# A nanobody interface on a Pseudomonas phage tail assembly chaperone-like protein

The target is a phage tail assembly chaperone-like domain-containing protein from an unclassified Pseudomonas, and the sequence used may be a single domain of it. The site is a helical surface where charged and polar side chains lie beside a small hydrophobic patch. The binder is a nanobody of 120 residues.

Target sequence: MPALVDVADQDDERAADEERYWRDTEIESIKWLRERHRDETEQAQKNTLTVDQYKELLAYIQTLRDWPQLEGFPGAEHRPVAPPWIAEHIRSGH

Starting nanobody: QVQLQESGGGLVQPGGSLRLSCAASGSIDDDTLMGWYRQDPGKGRELVALILGDGTAWYAGSVKGRFTISRDNAKNTVYLEMSSLKPEDTAVYYCNAADLDLDPGEERFWGQGTQVTVSS

Predicted structure:
């Protein structure tokens, strides 16, 4: 079997696998924000995220879950874009 | 377990309005995110709008100000009110439900959707 014919197909599958791995890792890194928000609400505490931040977080997580079926997959340049405030929260304590 | 059925698509002129409906067969609770997606033939899907269990909504930039998502939990139904429709809104529209605790690696199954065509 000629290796050159299979290289393009293997590169496509490798890119898709890498993007699924990135997506899983990204969700894992931020899902604690959702868990904290739910815990704070259940304990009648003031939420650390604003209402707008929370809805942006949920939309981002859902877009990440759907990434393999979205336009541009598996191109890394087309990855879902995180809300800007997320990097600040990850850096500051988690 | 949850079965979803889209309806309400059709042919409209630019500037027109449509209301899409998505009827769910199972219970929808606060952990169920409902959403509308759209897809052109041969392209990937685009997330259009999401609605949380408490009614809070998020919109993609391309439709913000023109589309409104809402839910009627008593009827297990989600709506997409579309106004100021443009030819680029032409697509098959799908609704989908997500449990936020589901494994992100699981693929979702999509129904047939409802066709929206914006043409003069």
């Amino acid at each position: 079997m000629p290796a050159l014919v299979d290289v393009a197909d293997q590169d496509d599958e490798r890119a898709a696998d890498e993007e699924r791995y990135w997506r899983d890792t990204e969700i894992e890194s931020i899902k604690w924000l959702r868990e904290r928000h739910r815990d704070e609400t259940e304990q009648a505490q003031k939420n650390t995220l604003t209402v707008d931040q929370y809805k942006e977080l949920l939309a981002y997580i859902q877009t990440l879950r759907d990434w393999p079926q979205l336009e541009g997959f598996p191109g890394a340049e087309h990855r879902p874009v995180a809300p800007p405030w997320i990097a600040e929260h990850i850096r500051s304590g988690h | 377990q949850v079965q979803l059925q889209e309806s309400g698509g059709g042919l409209v002129q630019p500037g027109g309005s449509l209301r899409l409906s998505c009827a769910a067969s199972g219970s929808i609770d606060d952990d169920t995110l409902m959403g509308w997606y759209r897809q052109d033939p041969g392209k990937g899907r685009e997330l259009v709008a999401l609605i949380l269990g408490d009614g809070t909504a998020w919109y993609a930039g391309s439709v913000k100000g023109r589309f409104t998502i809402s839910r009627d939990n008593a009827k297990n139904t989600v709506y997409l009110e579309m106004s100021s429709l443009k030819p680029e809104d032409t697509a098959v529209y799908y609704c989908n439900a997500a449990d936020l605790d589901l494994d992100p690696g699981e693929e979702r199954f999509w129904g047939q959707g409802t066709q929206v065509t914006v043409s003069s």

Residues are numbered sequentially along each chain, without an antibody numbering scheme. All structures and outcomes are computed, and none has been confirmed by experiment. Each variant is made from, and compared with, the template, meaning the best design up to that point.

Initially, binder D31 and D101 form salt bridges with target R34 and R38. CDR2 covers target K55, L58 and A59, while framework Y37 hydrogen-bonds to target Q62 and D66.

## Contacts across the three loops

The R108Q mutation boosts predicted affinity for the target. In CDR3, the arginine forms a salt bridge with target D66, whereas glutamine hydrogen-bonds to both D66 and Q62. A neutral amide may suit this spot because it can donate and accept hydrogen bonds without bringing positive charge near target R65. The variant becomes the template.

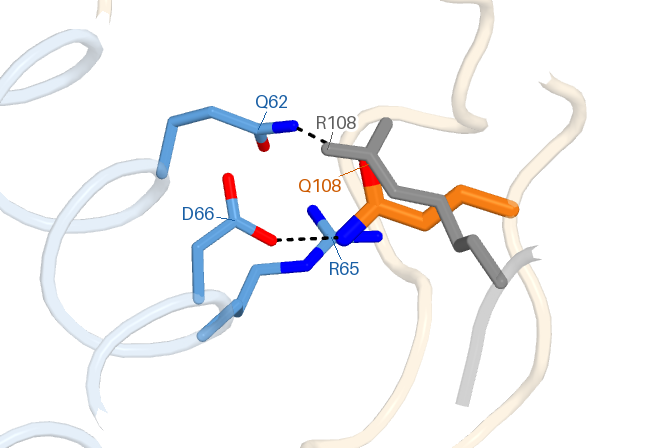
R108Q beside target Q62, R65 and D66, with the old binder laid onto the new pose; the old side chain is gray, the new one orange and the target residues blue. Each close-up shows one of several predicted models, with close polar atoms joined by dashes; the text follows the consensus of the predictions, so the two can differ.

Bearing the W58Y substitution, the binder is predicted to bind less strongly. Both rings lie against target K55 and A59 from CDR2, although binder D31 loses its salt bridge to target R38. The broader indole perhaps covers this surface better, and tryptophan stays.

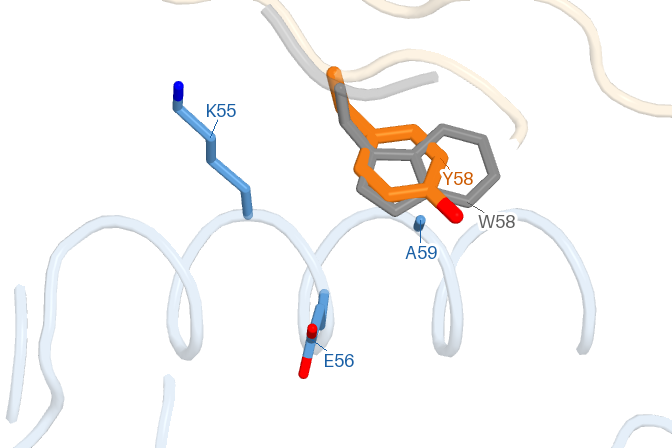
W58Y with target K55, E56 and A59.

With D101R+P104G, the binder underperforms the template in the prediction. In CDR3, D101 pairs with target R38, despite lying near the like-charged E35, whereas arginine only grazes R38. Glycine gives up the proline's contacts with target R23 and I27. Either charge reversal or a looser loop could be responsible, and neither mutation is kept.

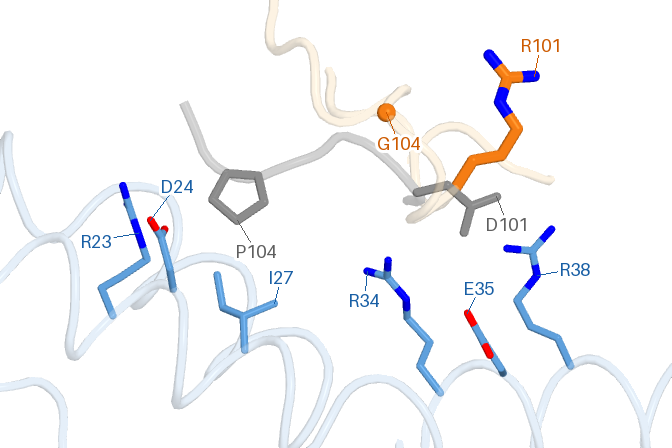
D101R+P104G with target R23, D24, I27, R34, E35 and R38.

The L33F mutation severely compromises predicted affinity. This CDR1 leucine hardly reaches target Q62, while phenylalanine rests against it. More contact is evidently no guarantee of improvement, and a bulky nonpolar ring may be ill suited to the polar surroundings.

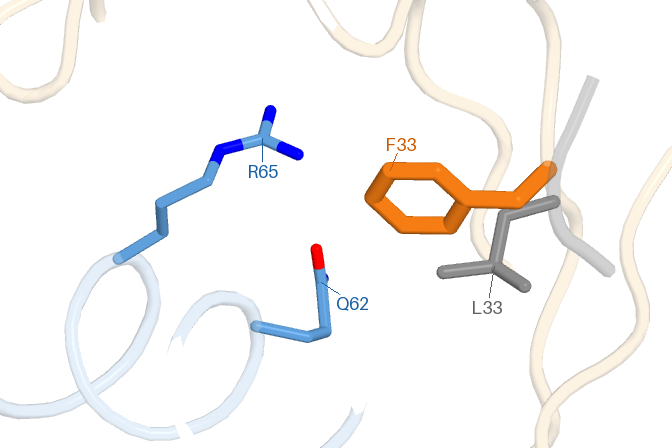
L33F with target Q62 and R65.

Bearing L33F+A57G+W58I, the binder is expected to bind far less strongly. In the template, the backbone of binder A57 hydrogen-bonds to target K55, and W58 covers target K55 and A59. The variant cannot be placed reliably, so its contacts are unknown. Since L33F is damaging alone, the result says little about the two CDR2 mutations.

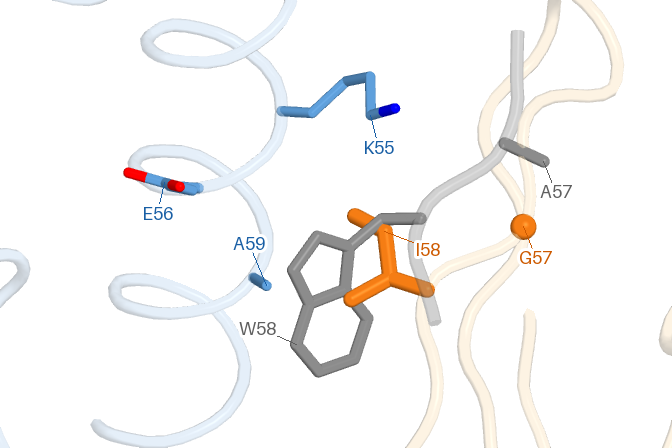
W58I and A57G with target K55, E56 and A59.

## CDR3 and the adjoining CDR2 surface

Assessed computationally, A98T outperforms the template. The alanine at the base of CDR3 makes only glancing contact with target Q62 and R65. Threonine hydrogen-bonds to Q62 and lies against R65, suggesting that a compact polar group fills the space well. Framework contacts with target Q69 and E71 disappear, but the variant is carried forward.

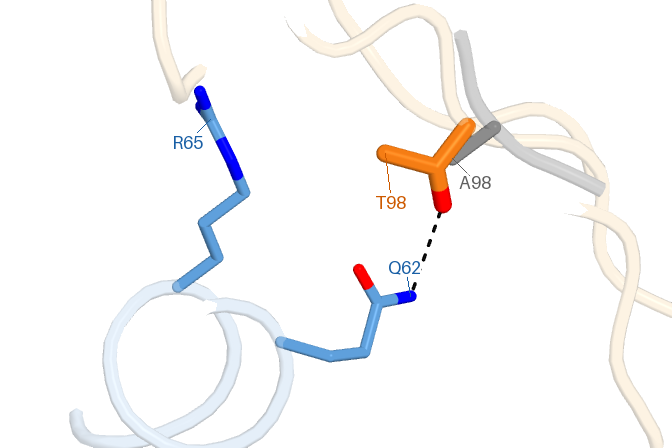
A98T with target Q62 and R65.

The W58L+E107D mutations sharply compromise predicted affinity. Leucine still touches target K55 and A59 and adds target L58, while the shorter CDR3 acid keeps its salt bridge to target R65. Binder L47 and L50 lose contact with target Q62 and A59, respectively. Removing the indole may unsettle these neighbours, although the pair does not isolate its effect.

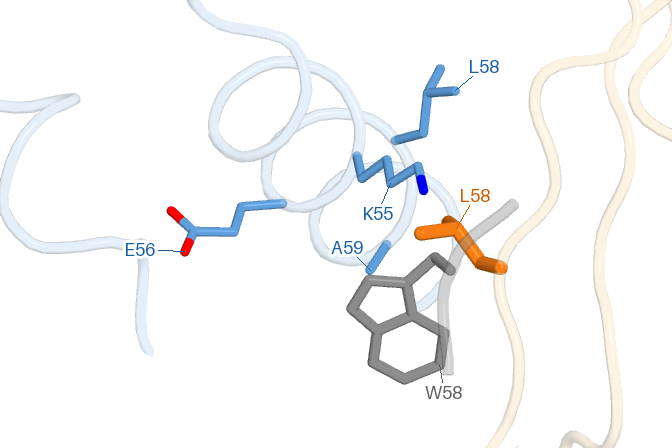
W58L with target K55, E56, L58 and A59.

Bearing T98F, the binder is predicted to bind much less strongly. Phenylalanine contacts target Q62 and R65 but cannot supply the threonine's hydrogen bond, and binder T56 loses touch with target Y54. The ring is probably too large and nonpolar for this position, so threonine remains.

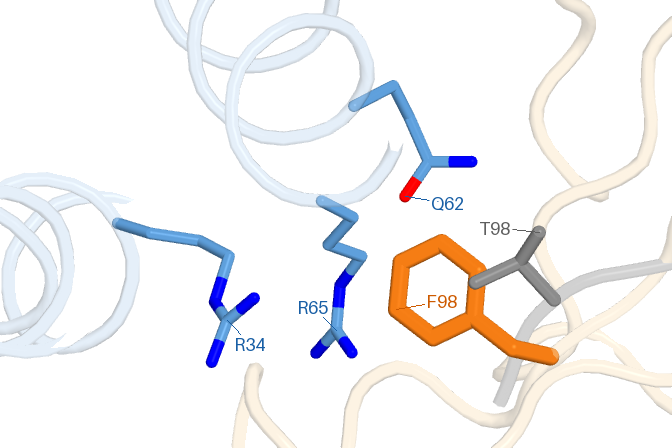
T98F with target R34, Q62 and R65.

When T56S is modelled, the binder underperforms the template. The CDR2 threonine rests on target Y54 and K55, whereas serine scarcely reaches K55. The missing methyl group plausibly accounts for the lost contact, though its value may depend on the rest of the interface.

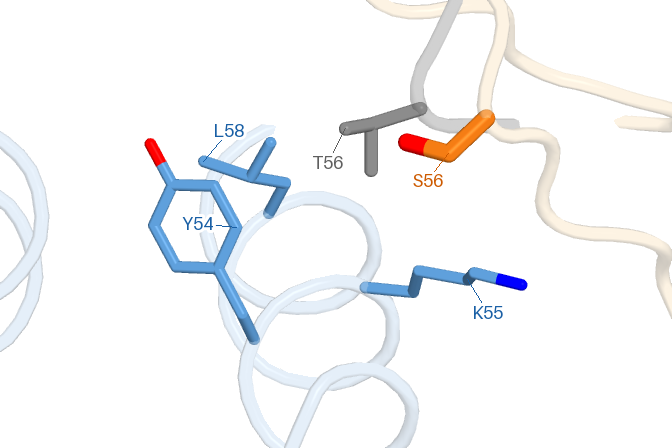
T56S with target Y54, K55 and L58.

The L102W mutation compromises predicted affinity. This CDR3 leucine has no persistent partner, and tryptophan reaches target I61 and R65. However, binder T56 parts from target Y54 and binder L100 from target R34. Accommodating the ring may cost more than its new contacts return, and leucine is retained.

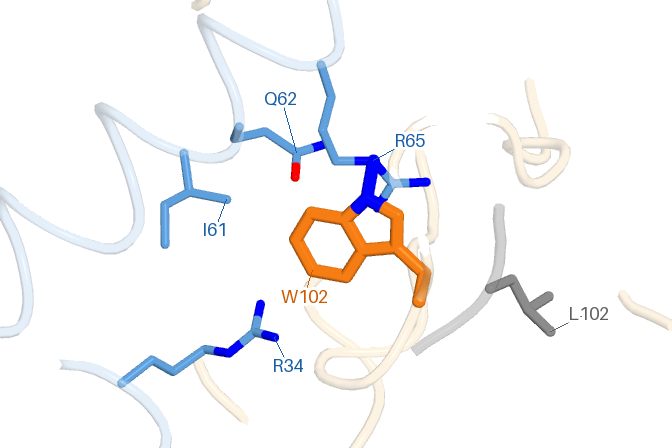
L102W with target R34, I61, Q62 and R65.

## The CDR3 tip and the neighbours of target R65

Bearing D103E+E106D, the binder is predicted to bind more strongly. Neither original CDR3 acid contacts the target steadily. Afterwards E103 just brushes target R65, D106 remains free, and binder D101 gains a salt bridge to target R34. These modest changes do not clearly explain the gain or assign it to either mutation. Both enter the template.

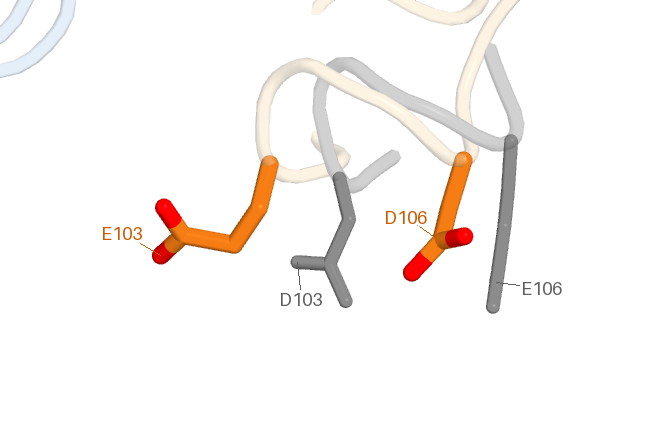
D103E+E106D, with no target residue close enough to be drawn.

Assessed in this new background, T56S performs much like the template in the prediction. Serine again keeps only a faint contact with target K55, where threonine touches Y54, K55 and L58. New contacts from framework G44 and R45, including a salt bridge from R45 to target D66, may compensate, although other contacts are lost. Threonine stays, but its advantage appears conditional.

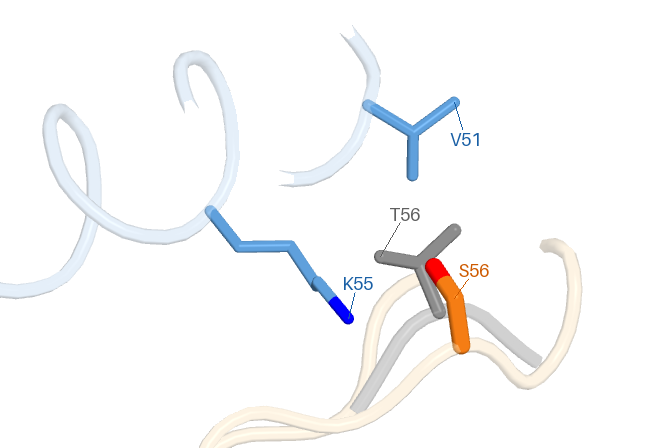
T56S with target V51 and K55, the old binder laid onto the new pose.

The L33E+L52A+T98N mutations boost predicted affinity. Binder residue 33 exchanges a nonpolar contact with target Q62 for a salt bridge to target R65. In CDR2, alanine preserves the leucine's contacts with target Y54 and L58, while N98 keeps the hydrogen bond to Q62 and leans on R65. Binder D31 and D101 lose their bridges to target R34, and the backbone of binder D30 gains a hydrogen bond to target R38. The new charge pair is an attractive explanation, but is not tested alone. All three mutations are carried forward.

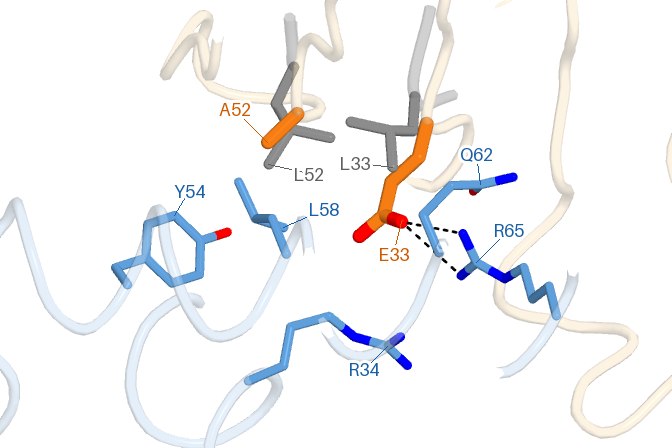
L52A and L33E with target R34, Y54, L58, Q62 and R65.

Bearing P104T, the binder is expected to bind far less strongly. The template's proline sits against target D24 and E28, while the variant yields no dependable binding geometry. Proline restricts the backbone and may hold the CDR3 tip in shape, a reading consistent with the earlier variant containing glycine here.

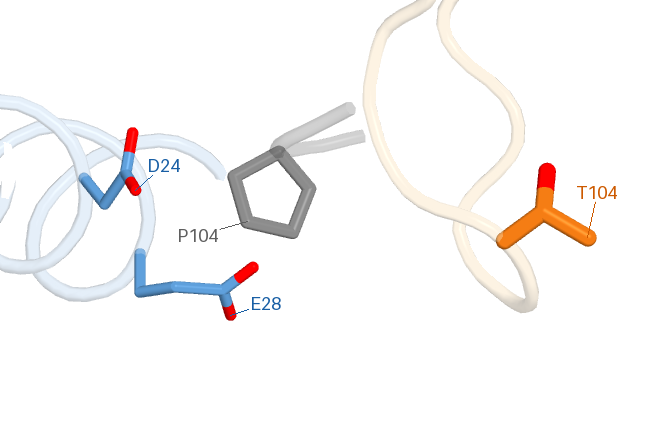
P104T with target D24 and E28, the variant laid onto the earlier design's pose.

With N98T, the binder's modelled performance is about that of the template. Threonine keeps the contact with target R65 but here lacks the hydrogen bond to target Q62, and binder Q108 loses its bond to target D66. Compact size may therefore matter more than one particular bond. Asparagine stays, though it seems an unlikely source of the gain from L33E+L52A+T98N.

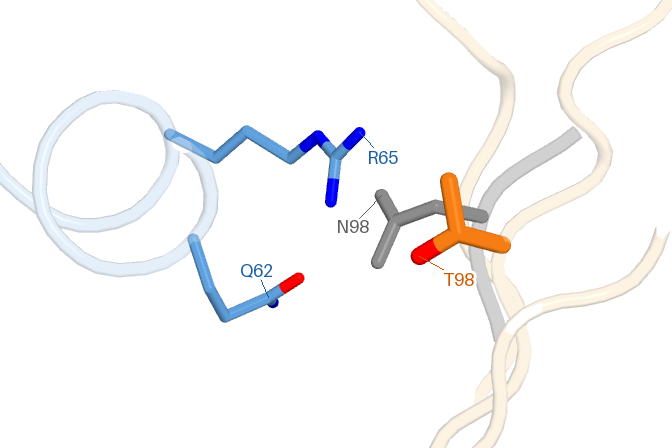
N98T with target Q62 and R65.

## The surface around target Q62 and R38

The N98Y+Q108L mutations greatly compromise predicted affinity. Both new side chains still touch target R65, but the hydrogen bonds from binder N98 to target Q62, and from Q108 to target Q62 and D66, vanish. Covering these polar groups without satisfying them is probably costly, although the share of each mutation is unknown.

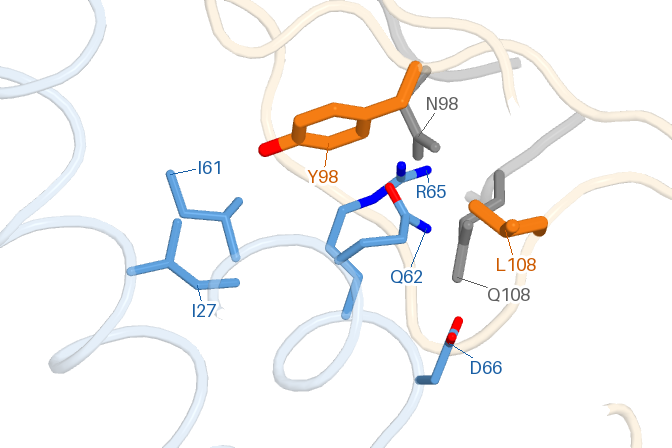
N98Y+Q108L with target I27, I61, Q62, R65 and D66.

Bearing D30E+E33S, the binder is predicted to bind much less strongly. In CDR1, residue 30 loses its backbone hydrogen bond to target R38, and serine replaces the salt bridge to target R65 with a hydrogen bond to Q62. The binder shifts, drawing its A52 away from target Y54 and L58. One or both CDR1 contacts may help fix its orientation.

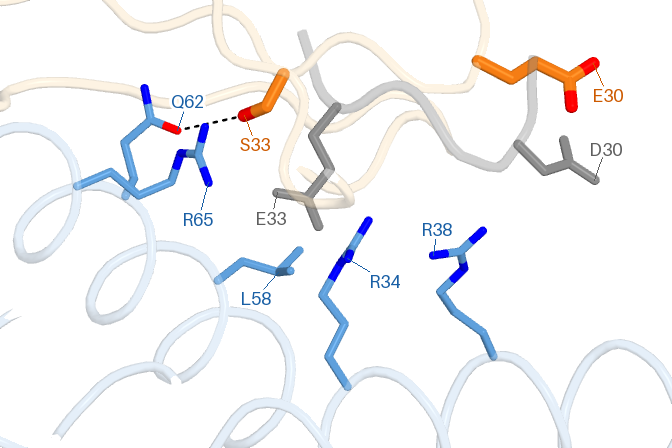
D30E+E33S with target R34, R38, L58, Q62 and R65.

Assessed computationally, E33L+D106E+Q108R falls far below the template. These mutations restore three starting residues. Leucine touches target L58 and Q62 instead of pairing with R65, and E106 merely skims target R20. Binder R108 regains its bridge to target D66 but lies close to the like-charged R65. The pose again shifts, and removing an acid while adding a base near R65 is a plausible cause.

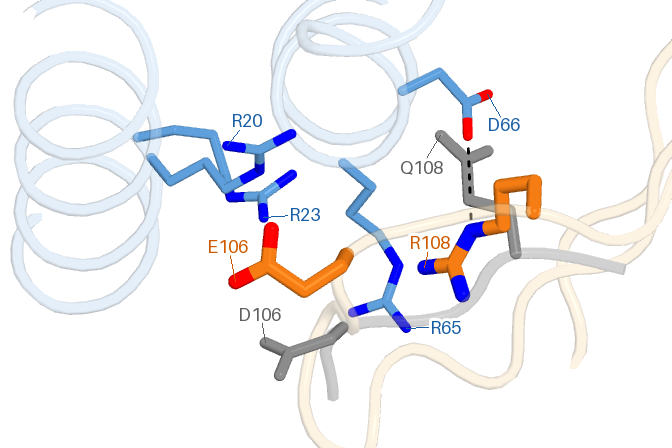
Q108R and D106E with target R20, R23, R65 and D66, the old binder laid onto the new pose.

The N98L+L100F mutations markedly compromise predicted affinity. Leucine at binder position 98 touches target R65 without bonding to Q62, while F100, like the leucine it replaces, lies against target R34. Binder E33 loses its bridge to R65, and binder D31 approaches the like-charged target E42. Added hydrophobic bulk in CDR3 may displace CDR1, though neither mutation is isolated.

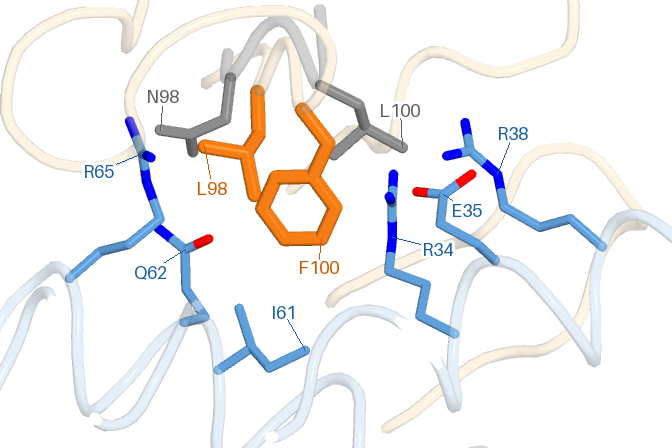
N98L+L100F with target R34, E35, R38, I61, Q62 and R65.

## The assembled interface

The best design overall is the template established by L33E+L52A+T98N. It differs from the start by L33E+L52A+A98N+D103E+E106D+R108Q, is predicted to bind far better, and has a confidently modelled interface.

Final nanobody: QVQLQESGGGLVQPGGSLRLSCAASGSIDDDTEMGWYRQDPGKGRELVALIAGDGTAWYAGSVKGRFTISRDNAKNTVYLEMSSLKPEDTAVYYCNANDLDLEPGDEQFWGQGTQVTVSS

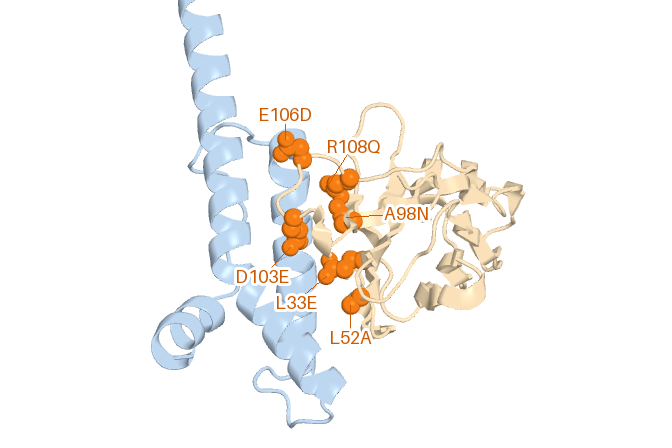
The final complex, with the target pale blue, the binder pale orange and the side chains that differ from the start as orange spheres.

The predictions favor a polar centre around target Q62, R65 and D66. Binder Y37 and Q108 hydrogen-bond to Q62 and D66, with glutamine preferred over arginine at 108. Binder position 98 suits a compact polar residue, either asparagine or threonine. Acids meet the target's arginines: binder E33 pairs with R65, E103 with R34 and R65, and D31 with R38, although their individual contributions are not isolated.

Around this centre, the predictions favor retaining binder W58 over target K55 and A59, and P104 against target D24 and E28. Binder A52 and T56 cover target Y54 and L58, with serine tolerated at 56 in only one of two backgrounds. They disfavor phenylalanine at binder position 33, large hydrophobic side chains at 98, tryptophan at 102 and added positive charge beside the target's arginines. On this surface, matching size, charge and hydrogen-bonding capacity appears to matter more than adding contact.